User: The target is a VapC toxin family PIN domain ribonuclease from Balneolaceae, with this sequence: MKILIDSDVCIDFLTGRAPHFMYSQKLFWKAENNQLDAVVSPESFSNIFYVLRKFYTSEHIITKLNGMRSLVEVANLNGSVIDQALNAGWSDFEDAIQHFYAIDSSCEAIITRNLRDYKKAKLQVFTPFELIEQL

The starting design is an 85-residue minibinder: SRLSRFYSGLTLEDALEHGRRFAEETDPDDEDGRAVFQLQATAIVKKASTPEDKKAAQEFLDEYVKDPEERKEILEEAKREKAEQ

Predicted starting complex, target first:
């Protein structure tokens, strides 16, 4: 099963601070064991770095991102994803970008902390808990 | 393991935070949860270098790794990973 993991779930994995982060850890365990094919967008790496700067040094963040990078594929940059997101009419532009990266990468689902962010998605959307419970 | 490499890259403070929270939230009968926990515990032991670090790692093992066989396996794995560096 090929899945796109959004930035918030990645942050949960990387920080260990969110309530119930246990399922983000187990999600990446499934990726480690090739039970999932995990995809992360290139924009997520930039957004994660920006968010984590409030808590960690740049060197520490790069170390964390290198660890995550070894567990995932990175979605391909292309203008079609951006064009579709710009024209989709979603209230949150970043979430629209994630959705179209998931489509462009042939993902079967998007994994998110908050299903409401992806109400307009044309893919299945799960929380980490929901996905882990189905596996 | 790639995930083991991730946990080994954390600072000891971060690794202890991850390990404590994970142990408190995971079900003892969850095989995947226990596997992830063993990677975290191994990383904690591996990273402990000062006497103060080793005391903190020992306190973590005393609290969260009650089974002597599991503790032995974690200690042996940490030694093996150190030797590979």
């Amino acid at each position: 099963m090929k899945i796109l993991i959004d930035s918030d779930v990645c942050i949960d994995f990387l920080t260990g601070r969110a309530p119930h982060f246990m399922y983000s850890q187990k999600l990446f365990w499934k990726a480690e064991n090739n039970q999932l094919d995990a995809v992360v967008s290139p924009e997520s790496f930039s957004n994660i770095f920006y968010v984590l700067r409030k808590f960690y040094t740049s060197e520490h963040i790069i170390t964390k991102l290198n660890g995550m990078r070894s567990l995932v594929e990175v979605a391909n940059l292309n203008g079609s994803v951006i064009d579709q997101a710009l024209n989709a009419g979603w209230s949150d532009f970043e979430d629209a970008i994630q959705h179209f990266y998931a489509i462009d990468s042939s993902c079967e689902a998007i994994i998110t902390r908050n299903l409401r962010d992806y109400k307009k998605a044309k893919l299945q959307v799960f929380t980490p808990f929901e996905l882990i419970e189905q596996l | 393991s790639r995930l083991s490499r991730f946990y080994s890259g954390l600072t000891l403070e971060d690794a202890l935070e991850h390990g404590r929270r994970f142990a408190e939230e995971t079900d003892p009968d969850d095989e995947d949860g226990r596997a992830v926990f063993q990677l975290q515990a191994t990383a904690i032991v591996k990273k402990a270098s000062t006497p103060e670090d080793k005391k903190a790692a020992q306190e973590f093992l005393d609290e969260y790794v009650k089974d002597p066989e599991e503790r032995k396996e974690i200690l042996e794995e940490a030694k093996r990973e150190k030797a590979e560096q």

Where do they meet?

Model: The site is mostly helical. It includes the target's hydrophobic F13, F21, M22, W29 and L71, polar Q25 and H60, and charged K26, K30, E32 and K64. The binder faces it with its first three helices and nearby loops. All structures here are models, and every verdict on binding is computed from them, not measured.

User: What happens with L3F in the binder's first helix and D14S in its second?

Model: This mutant is predicted to bind far worse than the start. Binder L3 nestles against target F13, W29 and E32, while binder D14 forms a salt bridge with target K64. Phenylalanine may be too bulky, and serine lacks the charge, but the mutant cannot be placed reliably, so the cause stays uncertain.

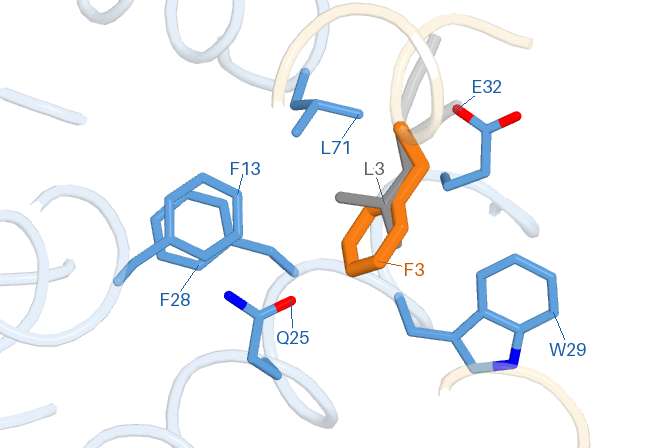
L3F is shown near target F13, W29 and E32, with the old side chain gray, the new one orange and target residues blue. Only one of the repeated predictions is pictured each time, with dashes for its possible hydrogen bonds; a bond that most other predictions lack is treated as absent in the text.

User: What about H18F and R21Q in the second helix, with Q38R in the third?

Model: The calculation favors this mutant, which becomes the current lead. Binder H18 hydrogen-bonds to the backbone of target T15. Phenylalanine gives up that bond but stays against target T15 and G16 and reaches F21 and Q25. Binder Q21 still touches target F21, without arginine's bonds to the backbone of target G16 and R17. Position 38 has no lasting contact either way. Broader nonpolar contact may explain the gain, though no change is tested alone.

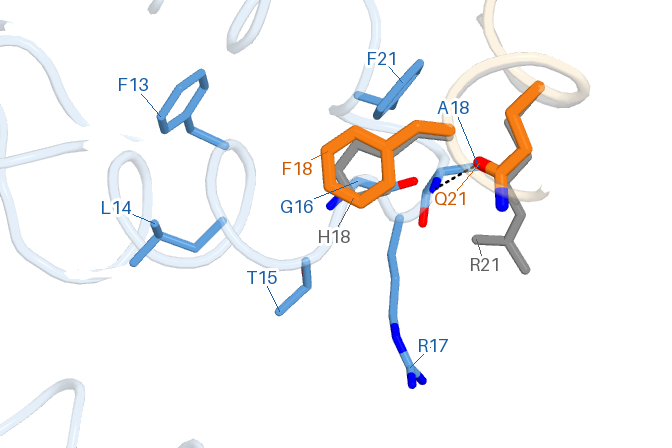
H18F and R21Q are shown with target T15, G16, R17 and F21.

User: How does S1Y, at the binder's N-terminus, fare?

Model: It is predicted to bind worse than the current lead. Serine only grazes target E32, whereas tyrosine lies against target W29 and E32. Binder L3 loses its side-chain contact with that glutamate, so the ring may be competing with a neighbor for space.

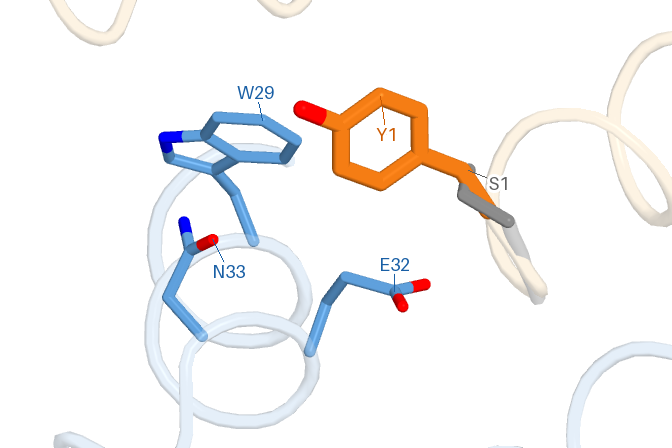
S1Y is shown beside target W29 and E32.

User: And the reversions F18H and Q21R, plus E63K in the fourth helix?

Model: The calculation disfavors them. Binder H18 recovers its bond to the backbone of target T15 but loses target F21 and Q25. Binder R21 bonds to the backbone of target A18, and position 63 stays away from the interface. With R38 still present, this suggests the earlier gain comes from position 18 or 21, though E63K clouds the comparison.

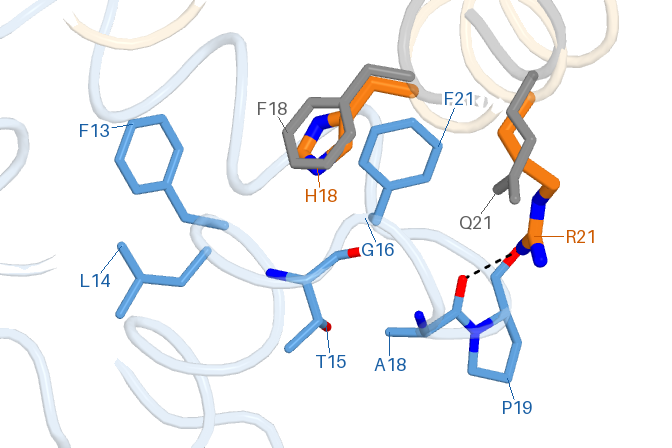
F18H and Q21R are shown with target T15, G16, A18 and F21.

User: What does D14E do on its own?

Model: Predicted binding improves, making this mutant the current lead. Glutamate keeps the salt bridge to target K64 and adds a hydrogen bond to target H60, while binder T11 loses its contact with that histidine. The extra methylene plausibly lets the carboxylate reach both partners.

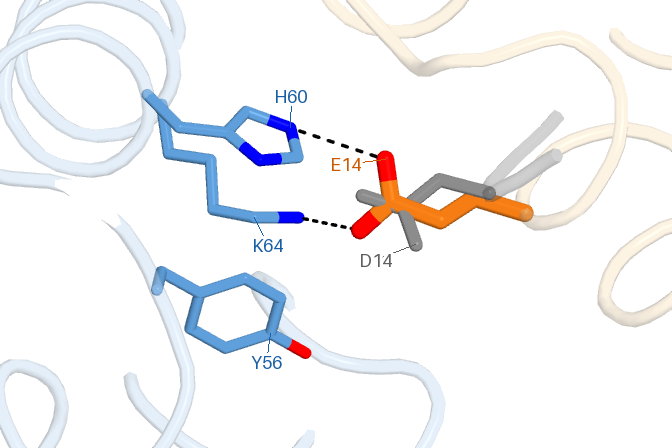
D14E is shown with target Y56, H60 and K64.

User: What about E14D, A15Q and F18H, all in the second helix?

Model: This mutant is strongly disfavored by the calculation. Binder D14 retains the bridge to target K64 but not the bond to H60. Binder H18 trades contact with target Q25 for the backbone bond to T15, and neither residue at position 15 steadily touches the target. The result fits the earlier comparisons at 14 and 18, although A15Q could contribute.

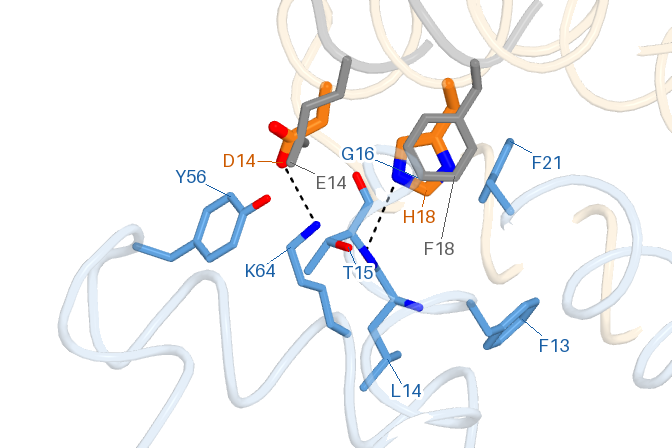
F18H and E14D are shown with target T15, G16, F21 and K64.

User: And E14L alone?

Model: It is predicted to bind much worse. Leucine can form neither the salt bridge to target K64 nor the hydrogen bond to H60, and it merely brushes target Y56 and K64. This polar spot appears to need charge as well as reach.

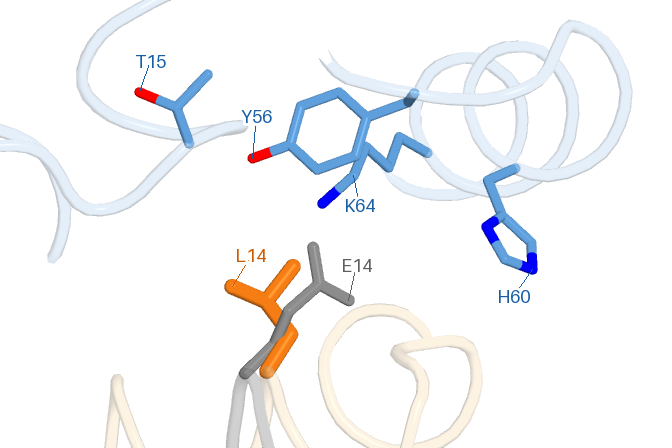
E14L is shown with target Y56, H60 and K64.

User: How do R2L and G9N in the first helix fare with E25N in the second?

Model: Together they are disfavored by the calculation. Binder R2 forms a salt bridge with target E32 and hydrogen-bonds to the backbone of E32 and S70. Leucine loses these, keeping only its own backbone bond to E32 and contact with target S70 and L71. Binder N9 settles against target T63, and position 25 still touches target M22. The missing arginine is the likeliest cause, but it is not isolated.

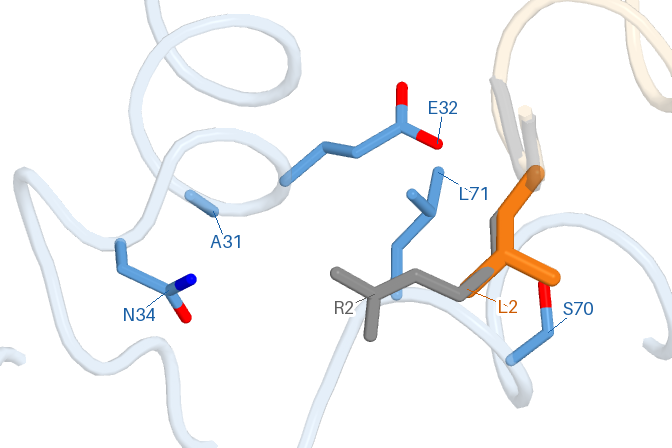
R2L is shown with target E32, S70 and L71.

User: What about G9S with L39I in the third helix?

Model: The mutant is predicted to bind worse. Like glycine, binder S9 only skims target H60 and T63, now also K64. Binder I39 rests on target W29 as leucine does. The contacts do not explain the drop.

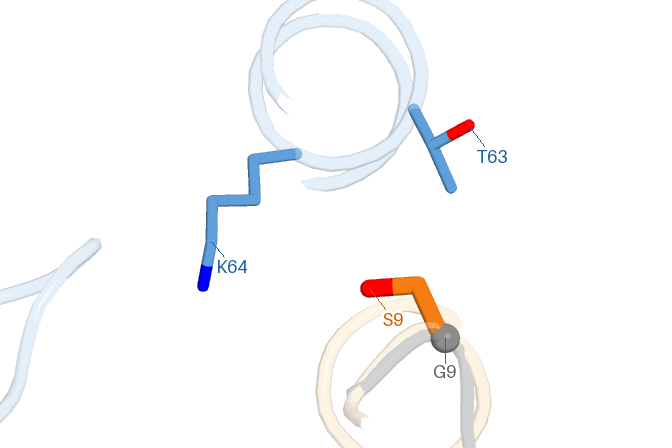
G9S is shown near target T63 and K64.

User: What happens with R2T, E14M and V36Y, one in each of the first three helices?

Model: Predicted binding falls sharply, and the model finds no dependable placement for the mutant. The changes remove the binder's charged partners for target E32 and K64 and put a large ring where valine meets target W29. Any of these could be responsible.

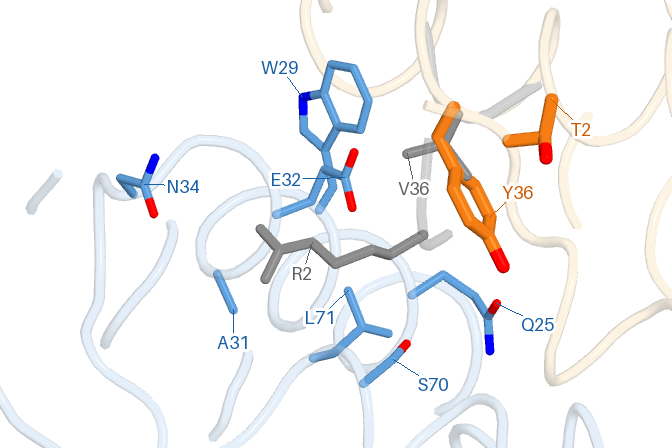
R2T and V36Y are shown near target W29, E32 and S70, with the mutant laid onto the earlier design's pose.

User: And F22L, in the second helix?

Model: The calculation rates it about level with the current lead, which stays. Leucine covers the same target residues as phenylalanine: F21, M22 and Q25. Nearby, binder F18 shifts from target Q25 to F21. A sizable hydrophobic side chain seems sufficient here, even without a ring.

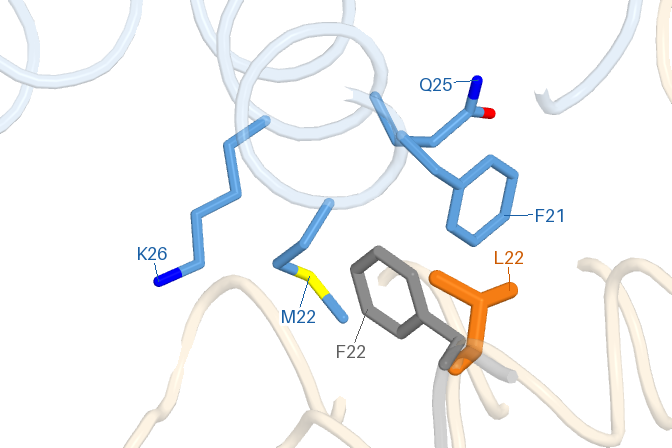
F22L is shown with target F21, M22 and Q25.

User: What does Y7S do in the first helix?

Model: It is heavily disfavored by the calculation. Binder Y7 lies against target Q25 and hydrogen-bonds to it, while serine makes no lasting contact. Binder F6 picks up target F28 and W29, and binder S1 and R2 lose hydrogen bonds to target E32. The tyrosine may therefore help position the whole helix.

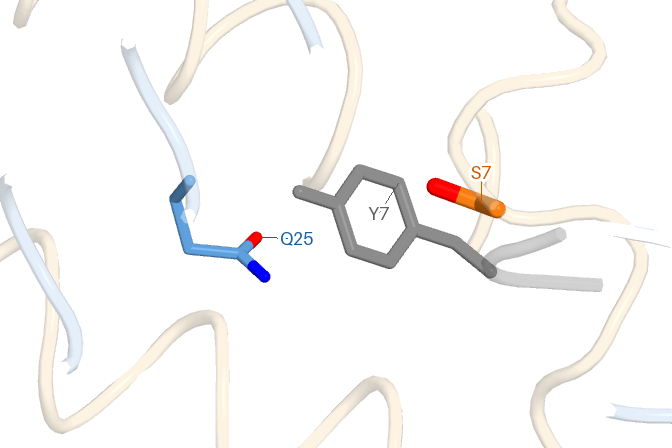
Y7S is shown with target Q25.

User: How about T26I, in the loop after the second helix?

Model: Predicted binding is essentially unchanged, and the change is not kept. Isoleucine makes fuller contact with target M22 than threonine's light touch, but that seems to count for little.

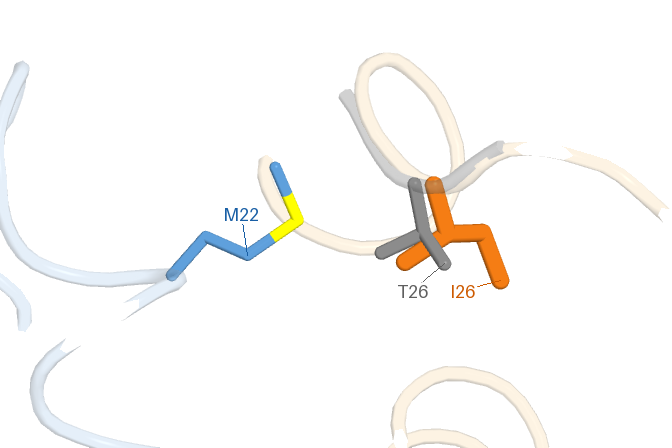
T26I is shown beside target M22.

User: And L39E?

Model: This mutant is predicted to bind worse. Binder L39 sits against target W29, whereas glutamate has no steady partner. Binder D32 also loses its hydrogen bond to that tryptophan, although binder V36 gains contact with target K26. A charged group is probably a poor substitute for nonpolar cover on the indole ring.

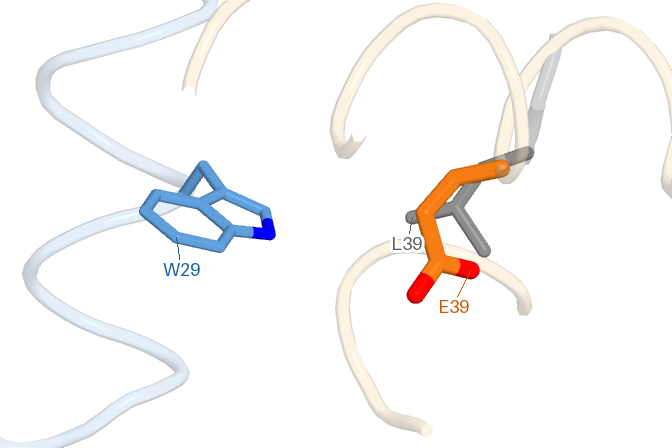
L39E is shown beside target W29.

User: What about T26F with Q40M in the third helix?

Model: The pair is favored by the calculation and becomes the current lead. Binder F26, like threonine, hardly touches target M22. Binder Q40 only grazes target Q25, but methionine fits against both F21 and Q25, while binder F18 moves from Q25 to F21. The flexible, nonpolar methionine is the likelier contributor, though it is not tested alone.

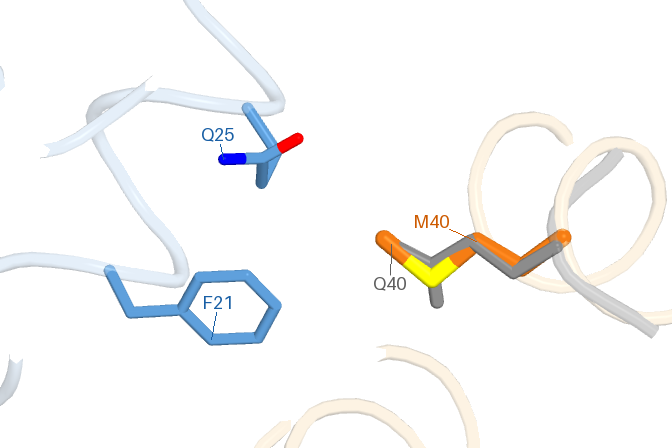
Q40M is shown with target F21 and Q25.

User: How do R2N, F22I and the loop change L10E fare together?

Model: They are predicted to bind far worse than the current lead. Binder N2 keeps a bond to the backbone of target S70 but loses the salt bridge to E32. Binder E10 turns leucine's faint contact with target K64 into a salt bridge. Binder I22 retains target F21 but loses M22 and Q25, and binder M40 comes away from target F21 and Q25. Those losses apparently outweigh the new bridge, though their shares are unknown.

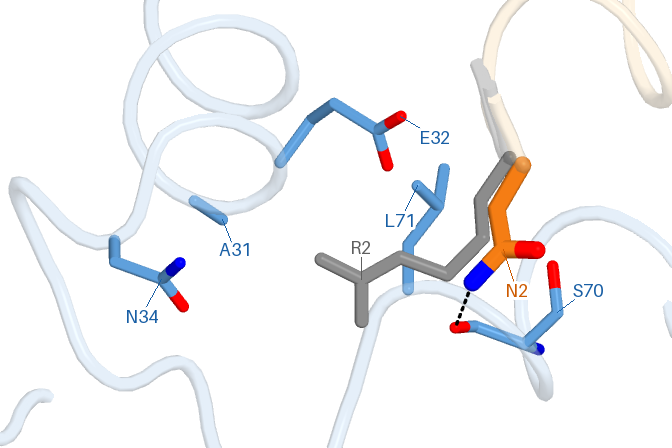
R2N is shown with target E32, S70 and L71.

User: Which design is best overall?

Model: It carries D14E, H18F, R21Q, T26F, Q38R and Q40M. It is predicted to bind far better than the start, with a confidently modeled interface. Its sequence is: SRLSRFYSGLTLEEALEFGRQFAEEFDPDDEDGRAVFRLMATAIVKKASTPEDKKAAQEFLDEYVKDPEERKEILEEAKREKAEQ

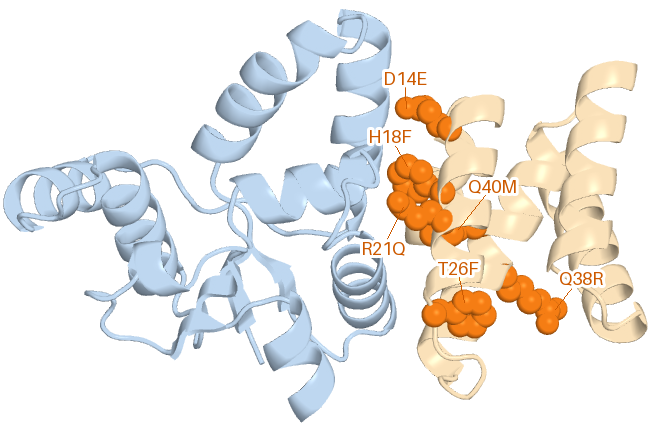
The whole final complex is shown with the target pale blue, the binder pale orange and side chains that differ from the start as orange spheres.

User: What does this target want from a binder?

Model: The predictions most clearly favor glutamate at binder position 14, reaching target H60 and K64, and tyrosine at 7, bonding to target Q25. Arginine at 2, paired with target E32, also looks preferable, though it is only replaced alongside other changes.

They favor nonpolar cover too. Binder F18, phenylalanine or leucine at 22, and probably M40 gather around target F21, while binder L3, A35, V36 and L39 surround target W29. Binder F6 against target F13 and L14, and the salt bridges from binder D30 and D32 to target K26 and K30, are part of the modeled interface but untested.

The calculation argues against shortening or neutralizing the acid at binder position 14, shrinking 7 to serine, putting an acid at 39 or adding tyrosine at 1. An extra contact, as with isoleucine at 26, does not by itself improve predicted binding.